The target is a DUF3489 domain-containing protein from Alphaproteobacteria.

Target sequence: MAKEPIVSALIKERRNVLARLRDHEAIVCDLKTTLSHMVATLFHLGYYPDGADAQKKPMAAGLFYQGELPRIILTLMRKNPDGLALRTIVEMVCQQKGWETDDTRFNRELRLKISRTLDRQRLKGVVEGVGNEPVGVWRIAPC

Starting antibody Fv, with heavy (HC) and light (LC) chains each numbered sequentially: VH: EVQLVESGGGLVKPGGSLRLSCAASGYTLEFQKIHWVRQAPGKGLEWIGYIKYNTEKTHYNEKFKTRFTISVDKAKNSAYLQMNSLRAEDTAVYYCTRDHDNVWSIAYWGQGTLVTVSS VL: DIQMTQSPSSLSASVGDRVTITCRASEDVDDLLAWYQQKPGKVPKLLIYDATSLLTGVPSRFSGTGSGTDYTLTISSLQPEDVATYFCQQEVSPPFTFGQGTKLEIK

Structure prediction before any mutation:
Amino acid sequence: MAKEPIVSALIKERRNVLARLRDHEAIVCDLKTTLSHMVATLFHLGYYPDGADAQKKPMAAGLFYQGELPRIILTLMRKNPDGLALRTIVEMVCQQKGWETDDTRFNRELRLKISRTLDRQRLKGVVEGVGNEPVGVWRIAPC
Amino acid sequence: EVQLVESGGGLVKPGGSLRLSCAASGYTLEFQKIHWVRQAPGKGLEWIGYIKYNTEKTHYNEKFKTRFTISVDKAKNSAYLQMNSLRAEDTAVYYCTRDHDNVWSIAYWGQGTLVTVSS
Amino acid sequence: DIQMTQSPSSLSASVGDRVTITCRASEDVDDLLAWYQQKPGKVPKLLIYDATSLLTGVPSRFSGTGSGTDYTLTISSLQPEDVATYFCQQEVSPPFTFGQGTKLEIK
Repeated sequence: MAKEPIVSALIKERRNVLARLRDHEAIVCDLKTTLSHMVATLFHLGYYPDGADAQKKPMAAGLFYQGELPRIILTLMRKNPDGLALRTIVEMVCQQKGWETDDTRFNRELRLKISRTLDRQRLKGVVEGVGNEPVGVWRIAPC
Repeated sequence: EVQLVESGGGLVKPGGSLRLSCAASGYTLEFQKIHWVRQAPGKGLEWIGYIKYNTEKTHYNEKFKTRFTISVDKAKNSAYLQMNSLRAEDTAVYYCTRDHDNVWSIAYWGQGTLVTVSS
Repeated sequence: DIQMTQSPSSLSASVGDRVTITCRASEDVDDLLAWYQQKPGKVPKLLIYDATSLLTGVPSRFSGTGSGTDYTLTISSLQPEDVATYFCQQEVSPPFTFGQGTKLEIK
């Protein structure tokens, strides 16, 4: 039974749209990778990109400008593609900020903030939790 | 698999000195704290101090600060406890320990090395 | 220095019993408290961190509660393999002092 001309056209167009979708998904992954590198470079130069990370100074109750912590974490994780344990991420954040890690109250607070940030980035598909201890190692999600 | 192995324990006279070694294997020690903890026979646990492996910054229980020194040798992936002016009350099993990979609680313990201070 | 006082010093209980061990700090330790198990002839093993958080691989019959200066380790149904000495440790400020220990035995 021959297909209706309009049905054949729709099947062909559906295949074309799916192929373009896959191509655009690959481009989005590449752009996300490029953007993470650019954000990391700006952080090394002492600049915070526009948006949530562009806050001029930390909030009085918070340790970070809005958006600052996610950008620091992603910069660290891109430099360490095999992944980082949560404690190591905390230590590296402190190293970048020039903070001491001798105060266990401070370390716990920072661990909780960083863990919550990582959970949000996982929900966005930016990072994944992996490891021998469940959710003990974090890395950039595959792209 | 993480392993910590202490060595260098033994018999020493009062006033003597002894250096304990802690060899680590199966992981990188970057950003780790290496703690020394001791346990007198049949007694409880006593925290001596720690060293941060990457910065070599130390913290001591004031009880030991003048007699004990904690150090690291990064080339050997090892930590050390130098004990001077030893007394009979320093007789104990000495443990090399480190924190959990995700939190600041001691989670990995070596097997311990016995130090006996006796005439 | 923050002094950690455990009670009781020793305890004997039957298999299946609910066991409670307490730890009192001389000042507020802000839930920065760990519990350790040391079986006879063995090294200590971390059970609980941050007062209430159970380490992966530790049986669910173990739990920690408390705040401020008063903390409790509970074993909901004692098992034969739980024979050990239990220690609390404050982790808020150096020296990171341990409690004197609680020796747990089976009747």

All structures and effects on binding described here were computed, and none has been tested by experiment.

The first step changed HC aspartate 99 to phenylalanine. The aspartate had formed a salt bridge with target Arg87. The substitution was predicted to weaken binding greatly, and the starting design remained the current lead. The ring still lay against Arg87 but could not offset its charge, and HC Arg98 now sat close to that arginine. Uncompensated positive charge was the likely cost.

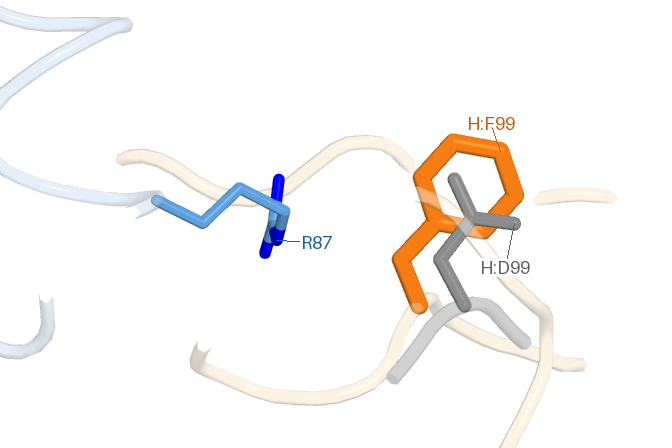
HC aspartate 99 to phenylalanine beside target Arg87, with the old side chain in gray, the new one in orange and the target in blue. Each close-up shows one of several predicted models, with close polar atoms joined by dashes; the text goes by what most predictions agree on, which may be fewer bonds.

The second step changed HC phenylalanine 31 to tyrosine, lysine 52 to leucine, aspartate 99 to alanine and asparagine 102 to histidine. On the target, these positions had respectively covered the Thr88 to Gln95 stretch, bonded to Glu91 and Thr101, paired with Arg87, and hydrogen-bonded to the Leu86 backbone. Predicted binding fell sharply, and the set was dropped. No reliable complex emerged. Losing several polar partners at once was a plausible cause, but no single substitution could be blamed.

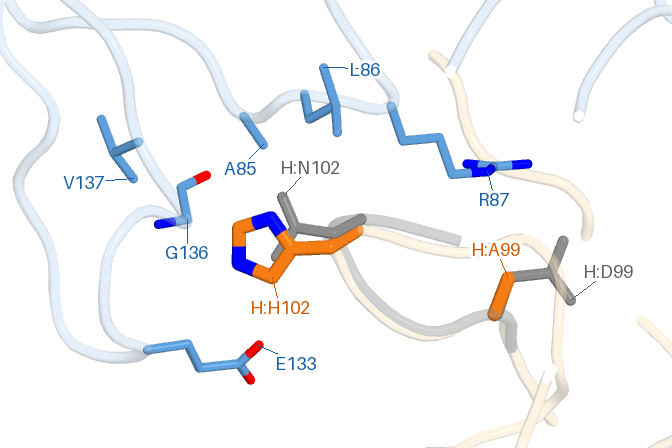
HC asparagine 102 to histidine and aspartate 99 to alanine, overlaid on the earlier pose near target Leu86, Arg87 and Gly136.

Next came HC lysine 52 to histidine, HC tryptophan 104 to leucine, LC aspartate 30 to glutamate and LC phenylalanine 96 to leucine. The lysine had paired with target Glu91, and the tryptophan had nestled among Arg87, Val90, Glu91, Asn107 and Arg111. The aspartate had bridged Arg105 and Arg108, while the phenylalanine only grazed Thr104. This combination was also predicted to weaken binding greatly and was discarded. Its position on the target was uncertain, though leucine probably could not replace the tryptophan's broad surface, nor a mostly neutral histidine the lysine's charge.

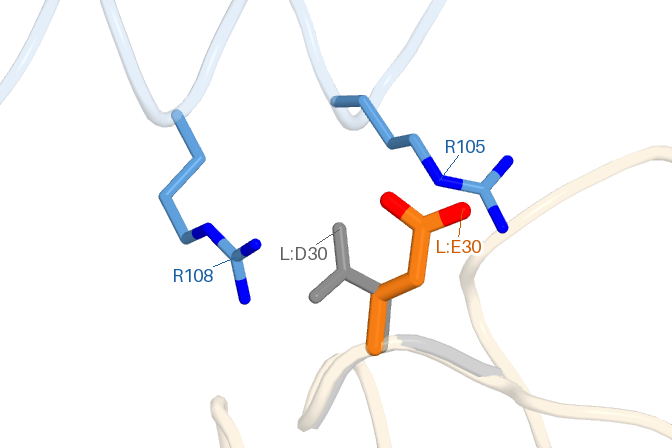
LC aspartate 30 to glutamate, overlaid on the earlier pose beside target Arg105 and Arg108.

The fourth step changed HC phenylalanine 31 to leucine. The ring had rested on target Thr88, Glu91, Met92 and Gln95, with its backbone hydrogen-bonded to Arg87. Modeled binding weakened, so phenylalanine stayed. Leucine reached only Thr88 and Glu91, which suggested that it was too small to cover this face of the helix.

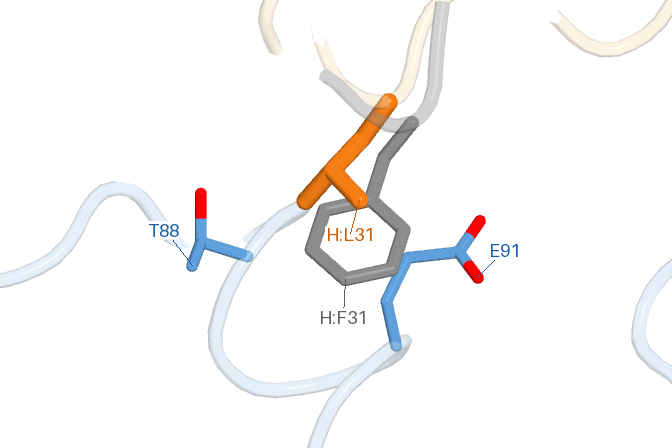
HC phenylalanine 31 to leucine near target Thr88 and Glu91, with the old binder overlaid on the new pose.

HC aspartate 101 to lysine followed, at a position that had only brushed target Ala85 and Arg87. It was predicted to weaken binding and was not kept. The lysine lay against target Val135, while HC Asn102 lost its hold on Leu86 and HC Val103 left Arg111. The charge reversal near Arg87 seemed to have rearranged the loop at its neighbors' expense.

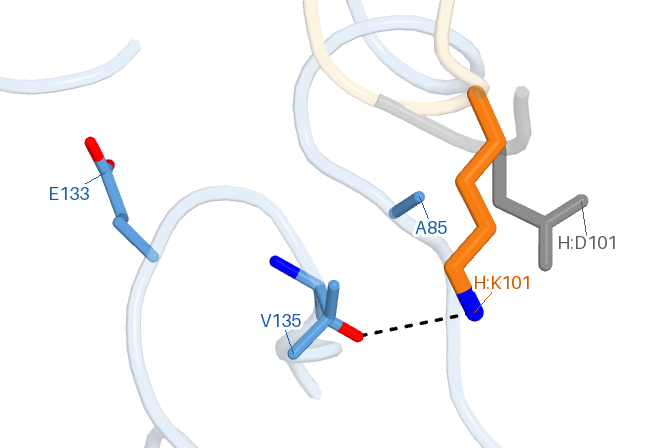
HC aspartate 101 to lysine, with target Ala85, Glu133 and Val135.

The sixth step changed HC lysine 33 to aspartate. The lysine had made only glancing contact with target Arg87 and Thr101. The substitution was predicted to strengthen binding, and this design became the current lead. HC Asp33 formed a salt bridge with Arg87, and HC Lys52 settled against Thr101. Turning a like charge into a partner for the arginine apparently outweighed the aspartate's closeness to target Glu91.

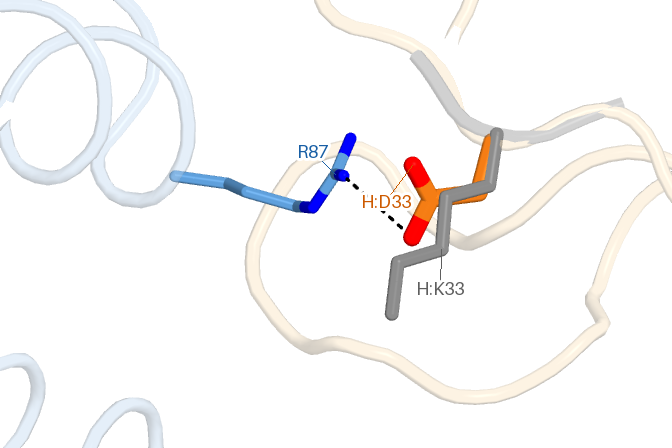
HC lysine 33 to aspartate beside target Arg87, with the old binder overlaid on the new pose.

The seventh step combined HC glutamine 32 to tyrosine, HC valine 103 to phenylalanine, HC alanine 107 to tyrosine and LC proline 94 to lysine. The glutamine had skimmed target Arg87 and the valine had leaned on Arg111, while the other two had no lasting contact. Predicted binding strengthened, and all four entered the current lead. HC Tyr32 lay against Arg87 and hydrogen-bonded to Thr88, HC Phe103 met Arg111, and HC Tyr107 reached Pro134. LC Lys94 bonded to the backbone of target Asp102. Aromatic rings suit the flat faces of arginine and proline, which may have helped, but the gain could be assigned only to the group.

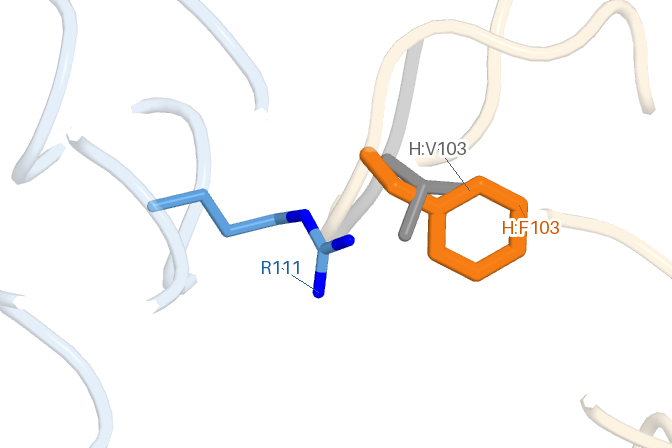
HC valine 103 to phenylalanine beside target Arg111.

The eighth step changed HC aspartate 99, still salt-bridged to target Arg87, to serine. Predicted binding was essentially unchanged, and the current lead was retained. Serine scarcely reached Arg87, while HC Trp104 gained a hydrogen bond to Glu91. With HC Asp33 now paired to the arginine, the charge at HC position 99 was probably dispensable. Serine was also far smaller and more polar than the earlier phenylalanine.

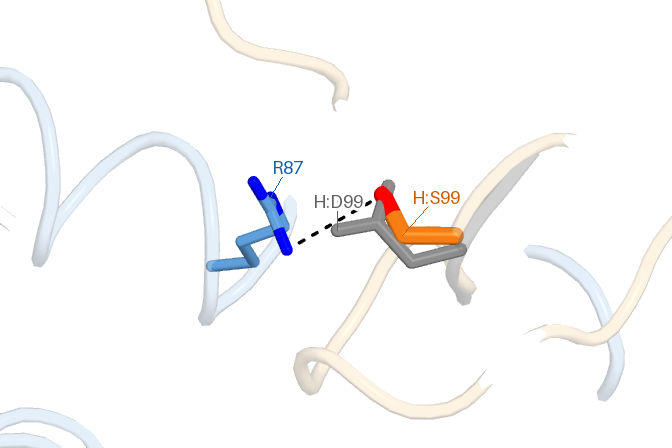
HC aspartate 99 to serine beside target Arg87.

The ninth step made HC phenylalanine 31 to tryptophan together with LC leucine 32 to tyrosine, threonine 56 to valine and glutamate 91 to arginine. The phenylalanine had covered its helical patch and bonded through its backbone to target Arg87, and the leucine had touched Thr104, Arg105 and Arg108. The threonine and glutamate had made backbone hydrogen bonds with target Glu133 and Thr104, respectively. The set was predicted to weaken binding and was left behind. HC Trp31 covered the same patch without the Arg87 bond, LC Tyr32 lost Arg105, and LC Val56 lost the Glu133 bond. LC Arg91 kept its bond but brought positive charge toward an arginine-rich helix. Any of these could have contributed.

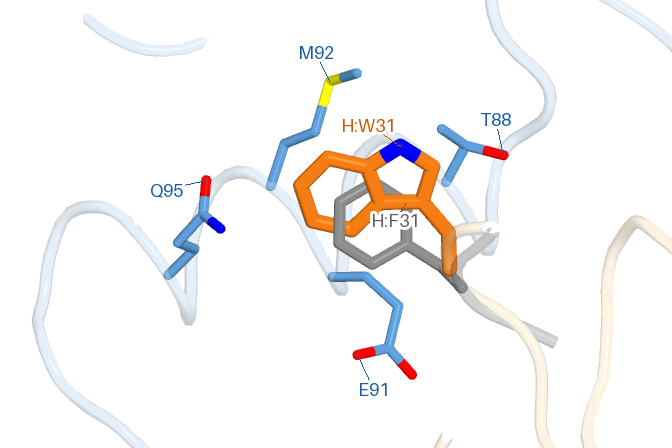
HC phenylalanine 31 to tryptophan, with target Thr88, Glu91, Met92 and Gln95.

The tenth step paired HC leucine 29 to serine with HC aspartate 99 to serine. The leucine had no stable target contact, and the aspartate had its salt bridge to target Arg87. Together they were predicted to strengthen binding, and both joined the current lead. HC Ser99 hydrogen-bonded to Arg87 and HC Ser29 to Thr88, although HC Tyr32 let go of both target residues. Since HC Ser99 alone had made little difference, the gain probably came from HC Ser29, by itself or through the pairing.

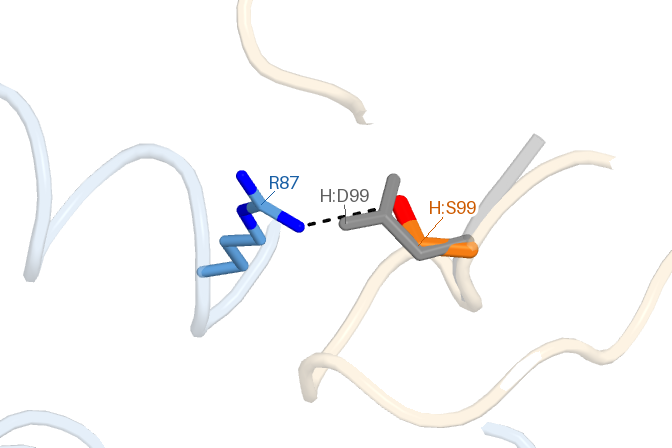
HC aspartate 99 to serine, one of the two substitutions in this step, beside target Arg87.

HC lysine 52 to leucine was then combined with LC valine 92 to tyrosine. The lysine had bonded to target Glu91 and Thr101 while sitting near the like charge of Arg87. The valine had touched Arg105 and made a backbone hydrogen bond with Thr104. A large loss of binding was predicted, and neither was kept. LC Tyr92 preserved the valine's contacts and added a hydrogen bond to Arg105, whereas HC Leu52 lost both the salt bridge and the hydrogen bond. Removing the lysine was therefore the likelier cause, although it was never tested alone.

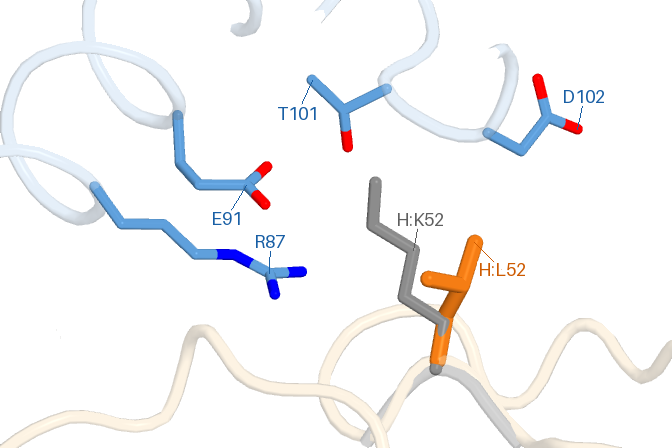
HC lysine 52 to leucine, with target Arg87, Glu91, Thr101 and Asp102.

The twelfth step changed HC asparagine 102 to methionine and LC glutamate 91 to tyrosine. The asparagine had hydrogen-bonded to the backbone of target Leu86 and Val135, and the glutamate had made a backbone bond with Thr104. The pair was predicted to weaken binding greatly, leaving the current lead in place. Methionine touched Leu86 and Val135 but could not replace the amide's hydrogen bonds. LC Tyr91 kept its backbone bond, while LC Phe96 lost Thr104 and HC Trp104 lost target Glu91. Unsatisfied backbone groups, added bulk or the loss of a negative charge could each have mattered.

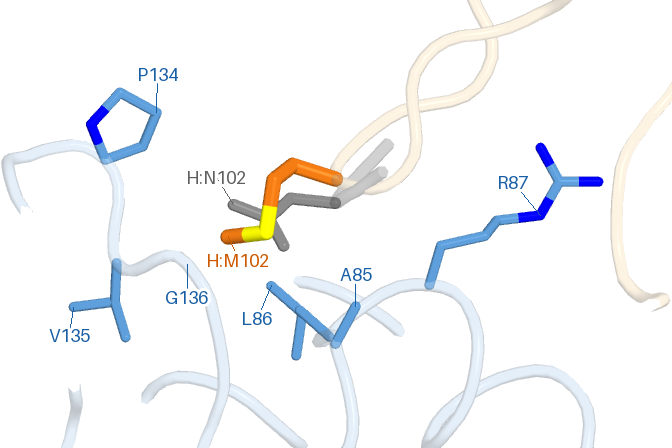
HC asparagine 102 to methionine, with target Leu86, Val135 and neighboring residues.

The thirteenth step returned HC aspartate 33 to lysine, at the site of the salt bridge with target Arg87. Modeled binding dropped steeply, so the aspartate stayed. The lysine only grazed target Glu91, and HC Ser29 and Ser99 lost their hydrogen bonds. With serine at HC position 99, neither position could now offset the arginine's charge, which probably explained the size of the loss.

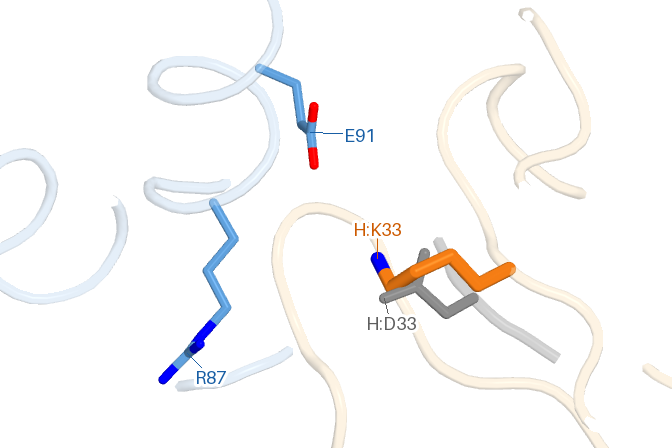
HC aspartate 33 to lysine, with target Arg87 and Glu91.

The fourteenth step changed LC lysine 94, which had hydrogen-bonded to the backbone of target Asp102, to alanine. This had little predicted effect on binding, and the lysine was retained. Alanine made no lasting contact, so the lysine's bond appeared to contribute little.

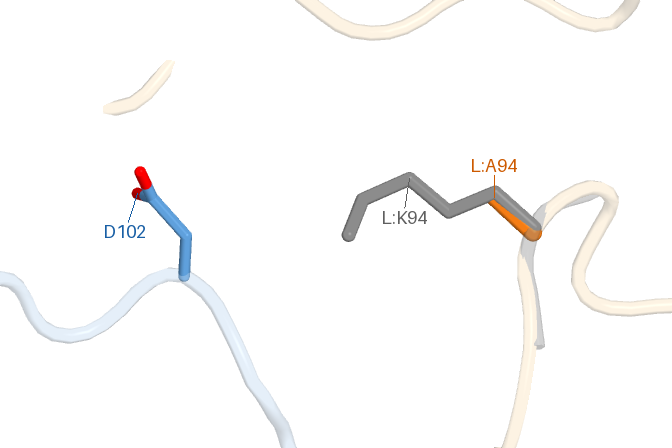
LC lysine 94 to alanine near target Asp102.

The best design overall came from the tenth step. It carried HC Ser29, Tyr32, Asp33, Ser99, Phe103 and Tyr107 with LC Lys94. Its interface was modeled with confidence, and it was predicted to bind far more strongly than the starting design.

Final sequence: VH: EVQLVESGGGLVKPGGSLRLSCAASGYTSEFYDIHWVRQAPGKGLEWIGYIKYNTEKTHYNEKFKTRFTISVDKAKNSAYLQMNSLRAEDTAVYYCTRSHDNFWSIYYWGQGTLVTVSS VL: DIQMTQSPSSLSASVGDRVTITCRASEDVDDLLAWYQQKPGKVPKLLIYDATSLLTGVPSRFSGTGSGTDYTLTISSLQPEDVATYFCQQEVSKPFTFGQGTKLEIK

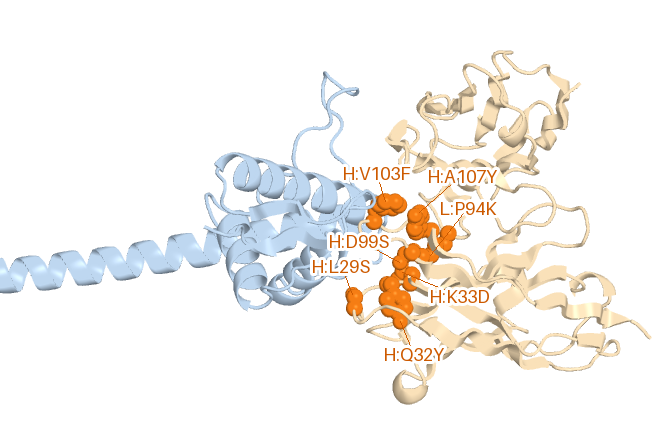
The final complex, with the target in pale blue, the binder in pale orange and the side chains that differ from the start as orange spheres.

Against this target, the predictions most clearly favored a negative charge at HC position 33 to meet Arg87. With that in place, HC position 99 accepted a small polar side chain, and serine at HC position 29 offered a hydrogen bond to Thr88. Aromatic surface suited the helices, with HC Phe31 over Thr88, Glu91, Met92 and Gln95, and HC Trp104 between Arg87 and Arg111.

On less direct evidence, the models also favored keeping HC Lys52 for target Glu91 and Thr101, and the amide of HC Asn102 for the Leu86 and Val135 backbone. LC Asp30 and Asp50 supplied negative charge for target Arg105, Arg108 and Arg111, while LC Glu91 and Val92 held Thr104 through backbone bonds. LC position 94 was tolerant. The predictions argued against lysine at HC position 33 or 101, phenylalanine at HC position 99, a smaller side chain at HC position 31, and combinations that replaced HC Lys52 or Asn102 with nonpolar residues.